We start with a minibinder of 76 residues that has no settled way of sitting on its target: the prediction cannot place it with confidence. That target is a tetratricopeptide repeat protein from Sneathiella. All the structures and binding effects I describe are computed, and none comes from an experiment.

Here is the target: MKYFVYLFLLMMPFGLLGNAQANDFHEGVRILDSGDSIGALTYFKRCAGDGETRCQVAYASFLERGEGVAQDYSKALELYQKAAESGDATAQLNLGAFFENGYGVEADLKEAVIWYSLAARQGRDWALARKDMLITQLGSEDLLFIDKRLADYK

And here is the starting design: MKESVKKLLEFAKKSENPPTPSQVNKTEELIGEIDTEDLDEALKANKEAAKKGEIKEPNAQLIKAMLEIVKKKRKK

Co-folded model of the target and the binder:
């Protein structure tokens, strides 16, 4: 009750500002679903610049594919990293794929397993399947490193 | 064959090998739309499509793994 009262009385706090930025994300998705990927890119790029996690993921996917912008794996990696650290499951899954395949970064199976594990905790079944396959290729020292890193995430 | 299973297989036939991150995300979405009672049909159809060469073997193995995970999770 206290949080709702402060929200109502103090105008648009950060949470409601996030809802306003979610409208930009939703509008970008609507335009994308209509087949206008360039129009959608404009929305995603704008709200990604404002720090919206889902927009960062969407913009990164355009950079990954080179759709409407020049392909840039390094920039896509940077955006996925920011979103993954914020807990976005899609970003965590995609970041895992970047480390597994060496997109914009030197391939690193330990990093791939870490990010896939975090995405798998959020129900991303592809990440679980990839994690389970990759861990069979790793030794005990690598698995200890992964466990230590994952302990830093709740 | 159920429409949800058909949609998964049609998408898998068009996917790259390995699938792109966008194709992975769509595959997860399509598998999530399959009702629990249809998961065994999906597993069987995926196996048959791979046997016929309609779905590339590495992609078919990943789809199988995902379907088995979903099946296990829903049985809890």
């Amino acid at each position: 009750m206290k949080y709702f009262v402060y929200l109502f009385l103090l105008m648009m706090p950060f949470g409601l500002l996030g809802n306003a930025q979610a409208n930009d994300f939703h509008e970008g998705v609507r335009i994308l679903d209509s087949g206008d990927s360039i129009g959608a890119l404009t929305y995603f790029k704008r709200c990604a610049g404002d720090g919206e996690t889902r927009c960062q993921v969407a913009y990164a996917s355009f950079l990954e594919r080179g759709e409407g912008v020049a392909q840039d794996y390094s920039k896509a990696l940077e955006l996925y990293q920011k979103a993954a650290e914020s807990g976005d499951a899609t970003a965590q899954l995609n970041l895992g794929a970047f480390f597994e395949n060496g997109y914009g970064v030197e391939a690193d199976l330990k990093e791939a397993v870490i990010w896939y594990s975090l995405a798998a905790r959020q129900g991303r079944d592809w990440a679980l399947a990839r994690k389970d396959m990759l861990i069979t290729q790793l030794g005990s020292e690598d698995l200890l490193f992964i466990d230590k890193r994952l302990a830093d995430y709740k | 064959m159920k429409e949800s299973v058909k949609k998964l297989l049609e998408f898998a036939k068009k996917s790259e090998n390995p699938p792109t991150p966008s194709q992975v995300n769509k595959t997860e979405e399509l598998i999530g739309e399959i009702d629990t009672e249809d998961l065994d049909e999906a597993l069987k159809a995926n196996k048959e499509a791979a046997k016929k060469g309609e779905i590339k073997e590495p992609n078919a193995q990943l789809i199988k793994a995902m379907l088995e995970i979903v099946k296990k999770k829903r049985k809890k």

Every mutation is in the binder. Each mutant is made from the best design so far, which I call the parent, and is compared with it.

We begin in helix 4, with leucine 62 to isoleucine and lysine 73 to isoleucine. Relative to the parent, the pair is likely detrimental to binding. One mutation moves a branch closer to the backbone, and the other removes a positive charge. Neither design has a dependable pose, so contacts cannot tell us why, and we keep the parent.

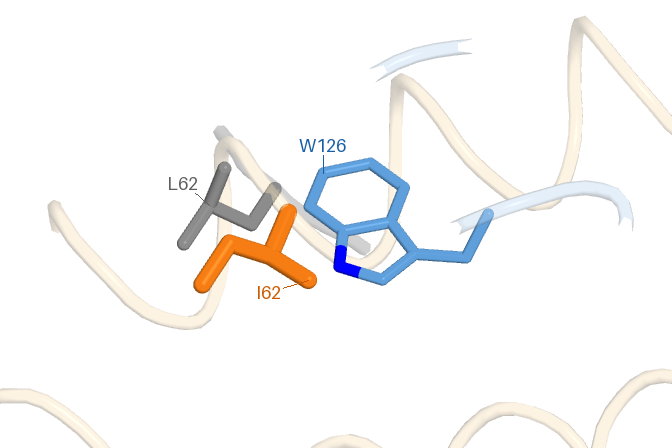
Leucine 62 to isoleucine near the target's Trp126, with the parent laid onto the mutant's pose, the old side chain gray, the new one orange and the target blue. Here and below, any dashes link polar atoms that lie close in one sampled model; the description keeps to bonds found in a majority of the models.

For leucine 62 to lysine with lysine 73 to methionine, the model reports impaired binding. In effect, a positive charge moves along helix 4. Giving up a hydrophobic leucine may cost some packing, but the placement is too uncertain to check, and the pair is dropped.

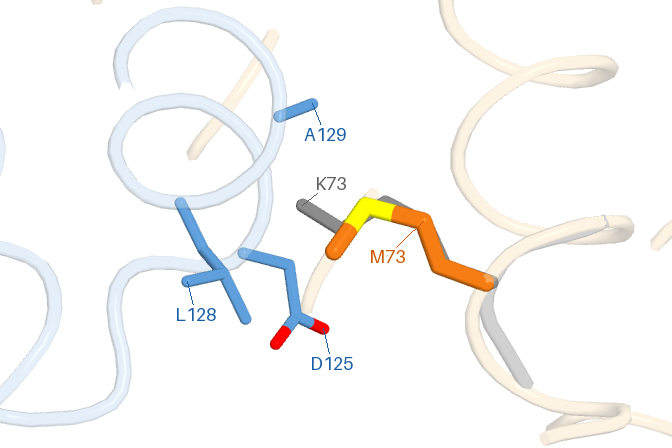
Lysine 73 to methionine beside the target's Asp125, Leu128 and Ala129, with the parent laid onto the mutant's pose.

Next come glutamate 28 to tyrosine, in helix 2, and methionine 66 to phenylalanine, in helix 4. The predicted call is weakened binding. Aromatic rings can anchor an interface when they find a pocket, but these two bring no defined pose, and the parent stays.

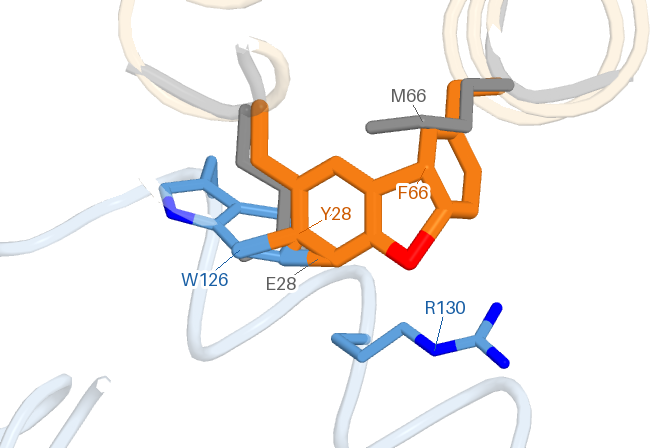
Glutamate 28 to tyrosine and methionine 66 to phenylalanine near the target's Trp126 and Arg130, with the parent overlaid on the mutant's pose.

Once proline 21 to histidine, glutamate 28 to arginine and valine 70 to isoleucine are in the sequence, affinity is expected to be lower. Helix 2 loses a rigid proline and has a charge reversed, while helix 4 gains a little bulk. We have no reliable contacts to separate those effects, and all three are left behind.

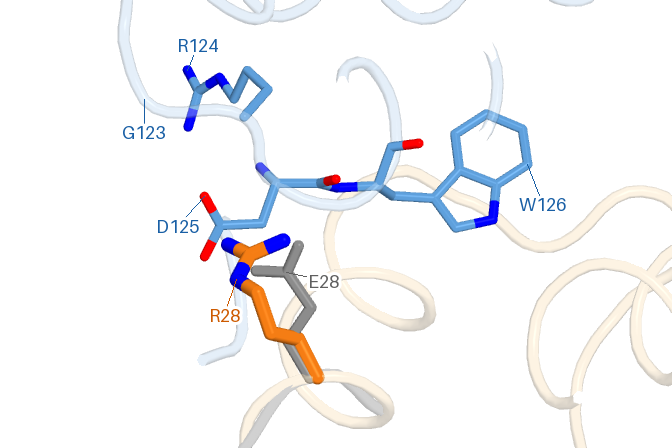
Glutamate 28 to arginine beside the target's Arg124, Asp125 and Trp126, with the parent overlaid on the mutant's pose.

Carrying serine 22 to aspartate, valine 24 to alanine and asparagine 25 to serine, the binder forms a modelled interaction that roughly matches the parent's. An added acid and two smaller side chains in helix 2 leave the docking unresolved. The parent stands.

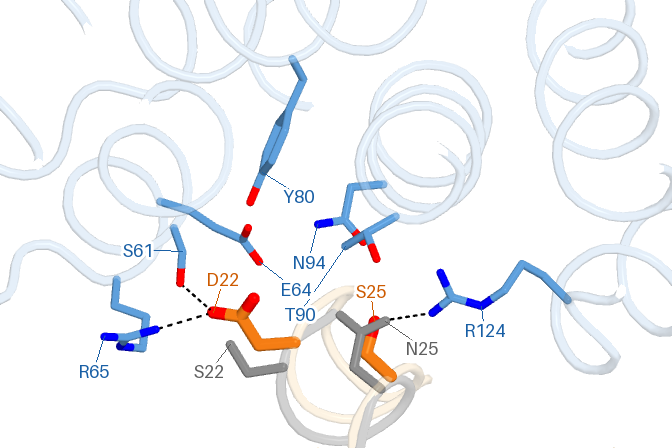
Serine 22 to aspartate and asparagine 25 to serine, with target residues including Glu64, Arg65, Asn94 and Arg124.

Try lysine 73 to glutamate alone, and predicted binding drops. This time we can assign the loss to one position in helix 4. It suggests that a positive charge suits this spot better than a negative one, though there is no trustworthy pose to identify a partner. Lys73 stays.

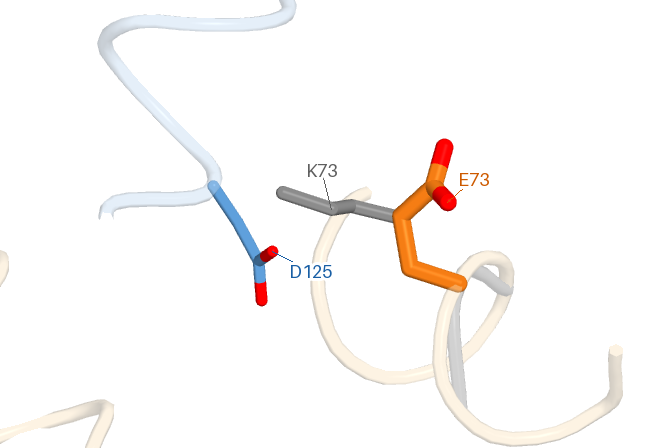
Lysine 73 to glutamate near the target's Asp125, with the parent laid onto the mutant's pose.

Now take proline 19 to valine, glutamate 28 to tyrosine and leucine 62 to arginine. Together they are likely to harm binding. A loop loses its proline, helix 2 loses an acid, and helix 4 trades a hydrophobic side chain for a charged one. With the binder still unplaced, the cause remains open, and we keep none of them.

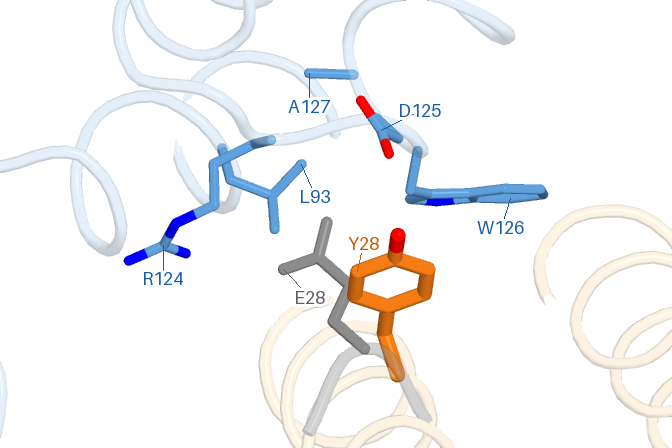
Glutamate 28 to tyrosine, with target residues including Leu93, Arg124, Asp125 and Trp126.

Given glutamate 28 to phenylalanine, valine 70 to alanine and lysine 73 to arginine, the model returns impaired binding, so the parent remains. Again there are no firm contacts to read. Every mutant that replaces Glu28 has so far fared worse, which hints that the acid is useful, although other mutations have always come with it.

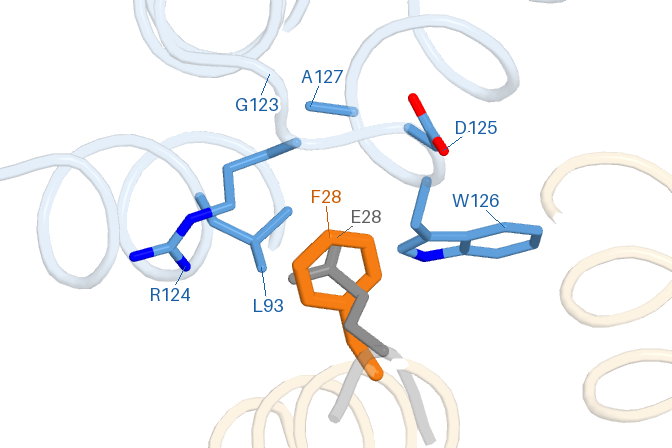
Glutamate 28 to phenylalanine, with the target's Leu93 and its stretch from Gly123 to Ala127.

For proline 19 to leucine with serine 22 to glutamate, the computed verdict is weaker binding than the parent's. Losing proline may loosen the loop before helix 2, and glutamate adds a charge early in that helix. No clear interface emerges to test either idea, and both are set aside.

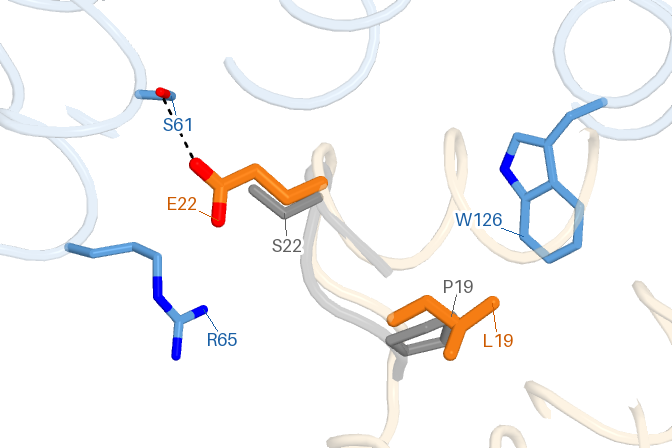
Serine 22 to glutamate and proline 19 to leucine, with the target's Ser61, Arg65 and Trp126.

With proline 21 to phenylalanine and isoleucine 69 to valine in place, expected affinity is lower. Helix 2 swaps a compact ring for a large aromatic one, and helix 4 loses a methyl group. The pose stays in doubt and offers no explanation, so we return to the parent.

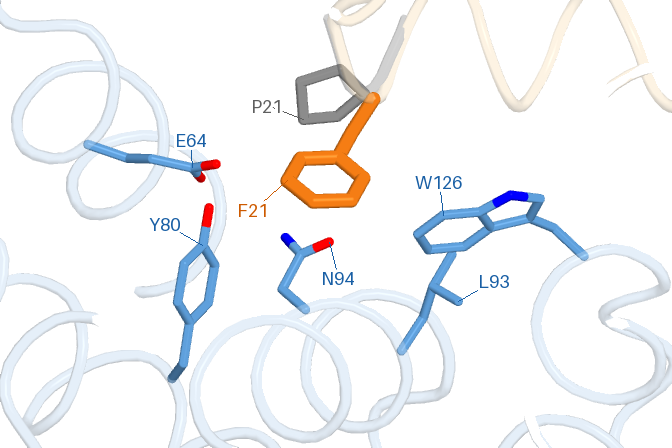
Proline 21 to phenylalanine among target residues including Glu64, Tyr80 and Asn94, with the parent overlaid on the mutant's pose.

Carrying asparagine 25 to arginine, the binder is predicted to interact more weakly than the parent. Perhaps this position in helix 2 accommodates a short, neutral amide better than a long, charged side chain. That is an inference without secure contacts behind it, and Asn25 stays.

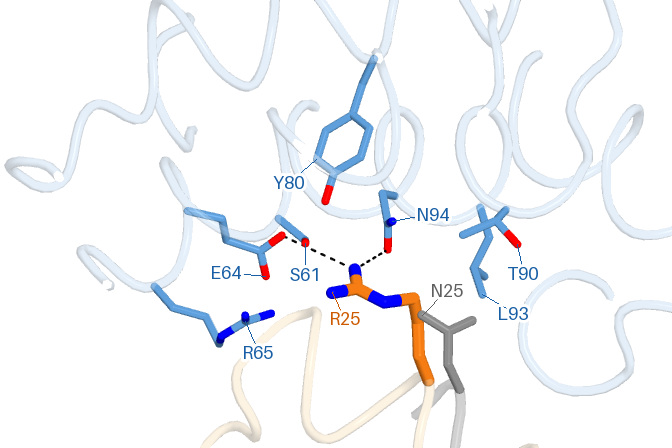
Asparagine 25 to arginine, with target residues including Glu64, Arg65, Thr90 and Asn94.

Try valine 24 to alanine, glycine 32 to alanine and methionine 66 to leucine, and modelled binding rises sharply. We now have a confident pose. The binder's Ala24, in helix 2, rests against the target's Trp126, while Leu66, in helix 4, touches both that tryptophan and the target's Asp125. So two helices meet on one large aromatic side chain, a natural partner for nonpolar groups.

The binder's Ala32 makes no lasting contact with the target, but alanine favors a helix more than glycine does, so it may steady helix 2. We saw Ala24 earlier, in different company and without a gain, and we cannot credit any one mutation. All three go into the new parent.

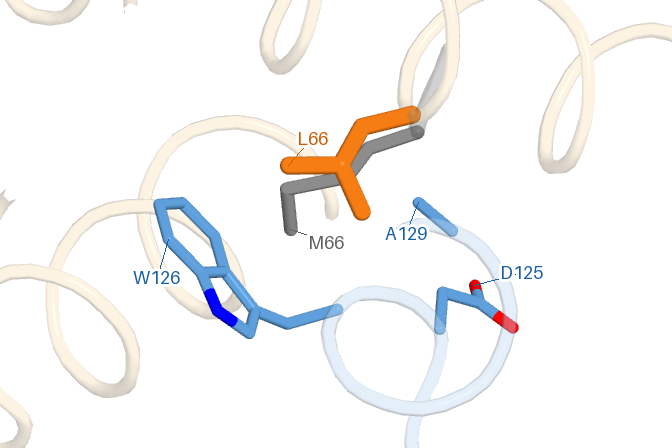
Methionine 66 to leucine, with the target's Asp125, Trp126 and Ala129.

Now take proline 21 to tyrosine, glutamate 28 to methionine and leucine 66 to tryptophan. These are likely very damaging to binding. The confident pose disappears, and the parent's contacts suggest why. There, Pro21 nestles against the target's Glu64, Asn94 and Phe98. The binder's Glu28 lies against the target's Arg124 and Trp126, forms a salt bridge with that arginine, and hydrogen bonds to the backbone of Asp125 and Trp126.

Methionine cannot reproduce that polar network, and the large rings at 21 and 66 may crowd places that fit smaller residues. Any of these could be responsible, and we keep the parent.

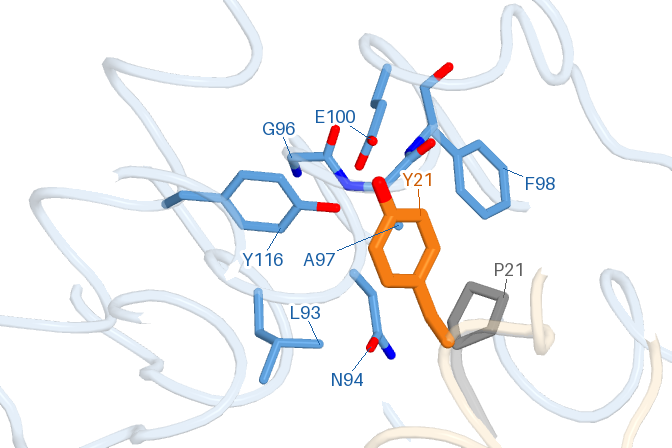
Proline 21 to tyrosine among target residues including Asn94, Ala97 and Phe98, with the mutant laid onto the parent's pose.

For leucine 62 to isoleucine with alanine 65 to lysine, the model reports greatly improved binding. Both sit in helix 4. Ile62 touches the same target residues as the leucine did: Trp126, Arg130 and Met133. Ala65 only grazed the target's Ala129 and Met133, whereas Lys65 lies against Ala129 and Asp132.

The longer side chain plausibly covers more of the target's helix while bringing a positive charge near an acid. Still, isoleucine may fit better too, and its earlier appearance, paired with the loss of Lys73, does not isolate it either. This mutant becomes the parent.

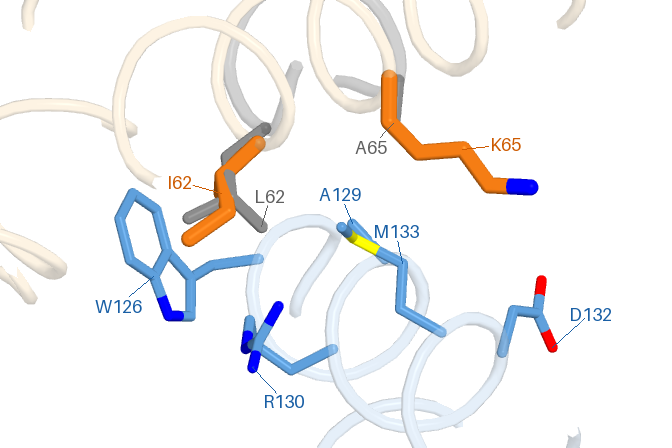
Leucine 62 to isoleucine and alanine 65 to lysine, with the target's Trp126, Ala129, Arg130, Asp132 and Met133.

Next come asparagine 25 to histidine and leucine 66 to isoleucine. The predicted call is much weaker binding. The binder's Asn25 hydrogen bonds to both Asn94 and Arg124 of the target, and histidine retains only the bond to Arg124. Ile66 still touches the target's Asp125 and Trp126, but its neighbors in helix 4 shift: Lys65 trades the target's Ala129 for Met133, and Lys73 loses its packing against Asp125.

The cost may come from the missing hydrogen bond, from isoleucine's branching nudging the helix, or from both. Neither mutation is kept.

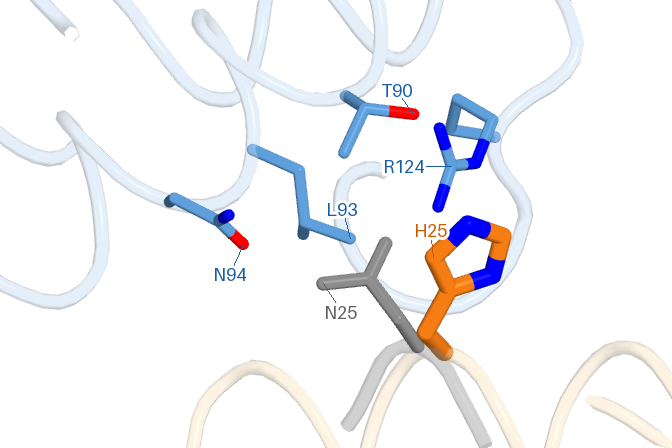
Asparagine 25 to histidine, with the target's Thr90, Leu93, Asn94 and Arg124.

Once lysine 73 to leucine is in the sequence, affinity is expected to be far lower. In the parent, Lys73 leans on the target's Asp125 and forms a salt bridge with it. Leucine has no charge to offer, and the binder can no longer be placed reliably. Together with the earlier loss from glutamate here, this suggests that the positive charge matters. We hold on to the lysine.

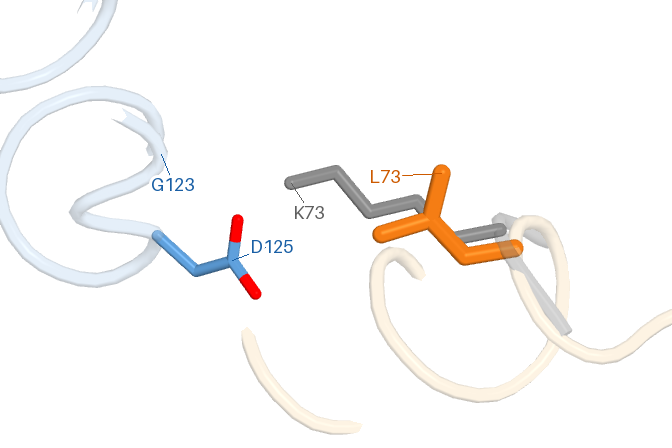
Lysine 73 to leucine, with the target's Gly123 and Asp125.

Carrying isoleucine 63 to leucine, the binder forms a predicted interaction stronger than the parent's. Neither side chain makes a consistent contact with the target, so the interface does not explain the gain. Leucine may simply sit more comfortably in helix 4. The mutation is carried forward.

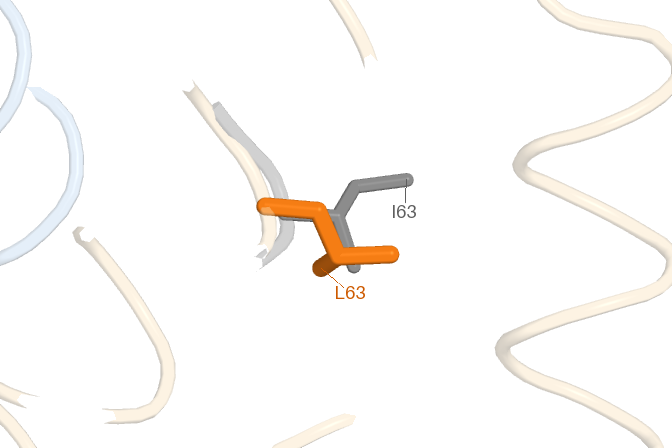
Isoleucine 63 to leucine, with no target residue close enough to be drawn.

That gives us the best design overall: MKESVKKLLEFAKKSENPPTPSQANKTEELIAEIDTEDLDEALKANKEAAKKGEIKEPNAQILKKLLEIVKKKRKK

It carries valine 24 to alanine, glycine 32 to alanine, leucine 62 to isoleucine, isoleucine 63 to leucine, alanine 65 to lysine and methionine 66 to leucine. Its predicted binding is far better than that of the starting design, and its interface is modelled with confidence.

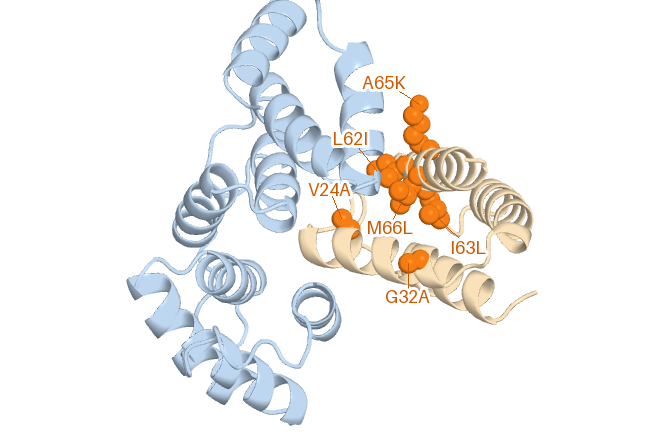
The whole final complex, with the target pale blue, the binder pale orange and the side chains that differ from the start as orange spheres.

So what does this target want? The predictions favor a binder that surrounds the target's Trp126, here with Pro19, Ala24, Thr27, Glu28, Ile62 and Leu66, keeping a small side chain at 24 and medium aliphatic ones at 62 and 66. On helix 2, they favor a compact proline at 21, an amide at 25 that links the target's Asn94 and Arg124, and an acid at 28 that engages Arg124 and the backbone beside it.

Along helix 4, they favor lysine at 65 against the target's Ala129 and Asp132, and lysine at 73 paired with its Asp125, with the binder's Gln61, Ile69 and Val70 completing the packing. Away from the interface, they lean toward good helix formers at 32 and 63.

The clearest things to avoid, because single mutations show them, are an acid or a leucine in place of Lys73 and an arginine in place of Asn25. With less certainty, since those mutations came in groups, the predictions also disfavor replacing Pro19 or Glu28, a positive charge at 62, and aromatic rings at 21 or 66.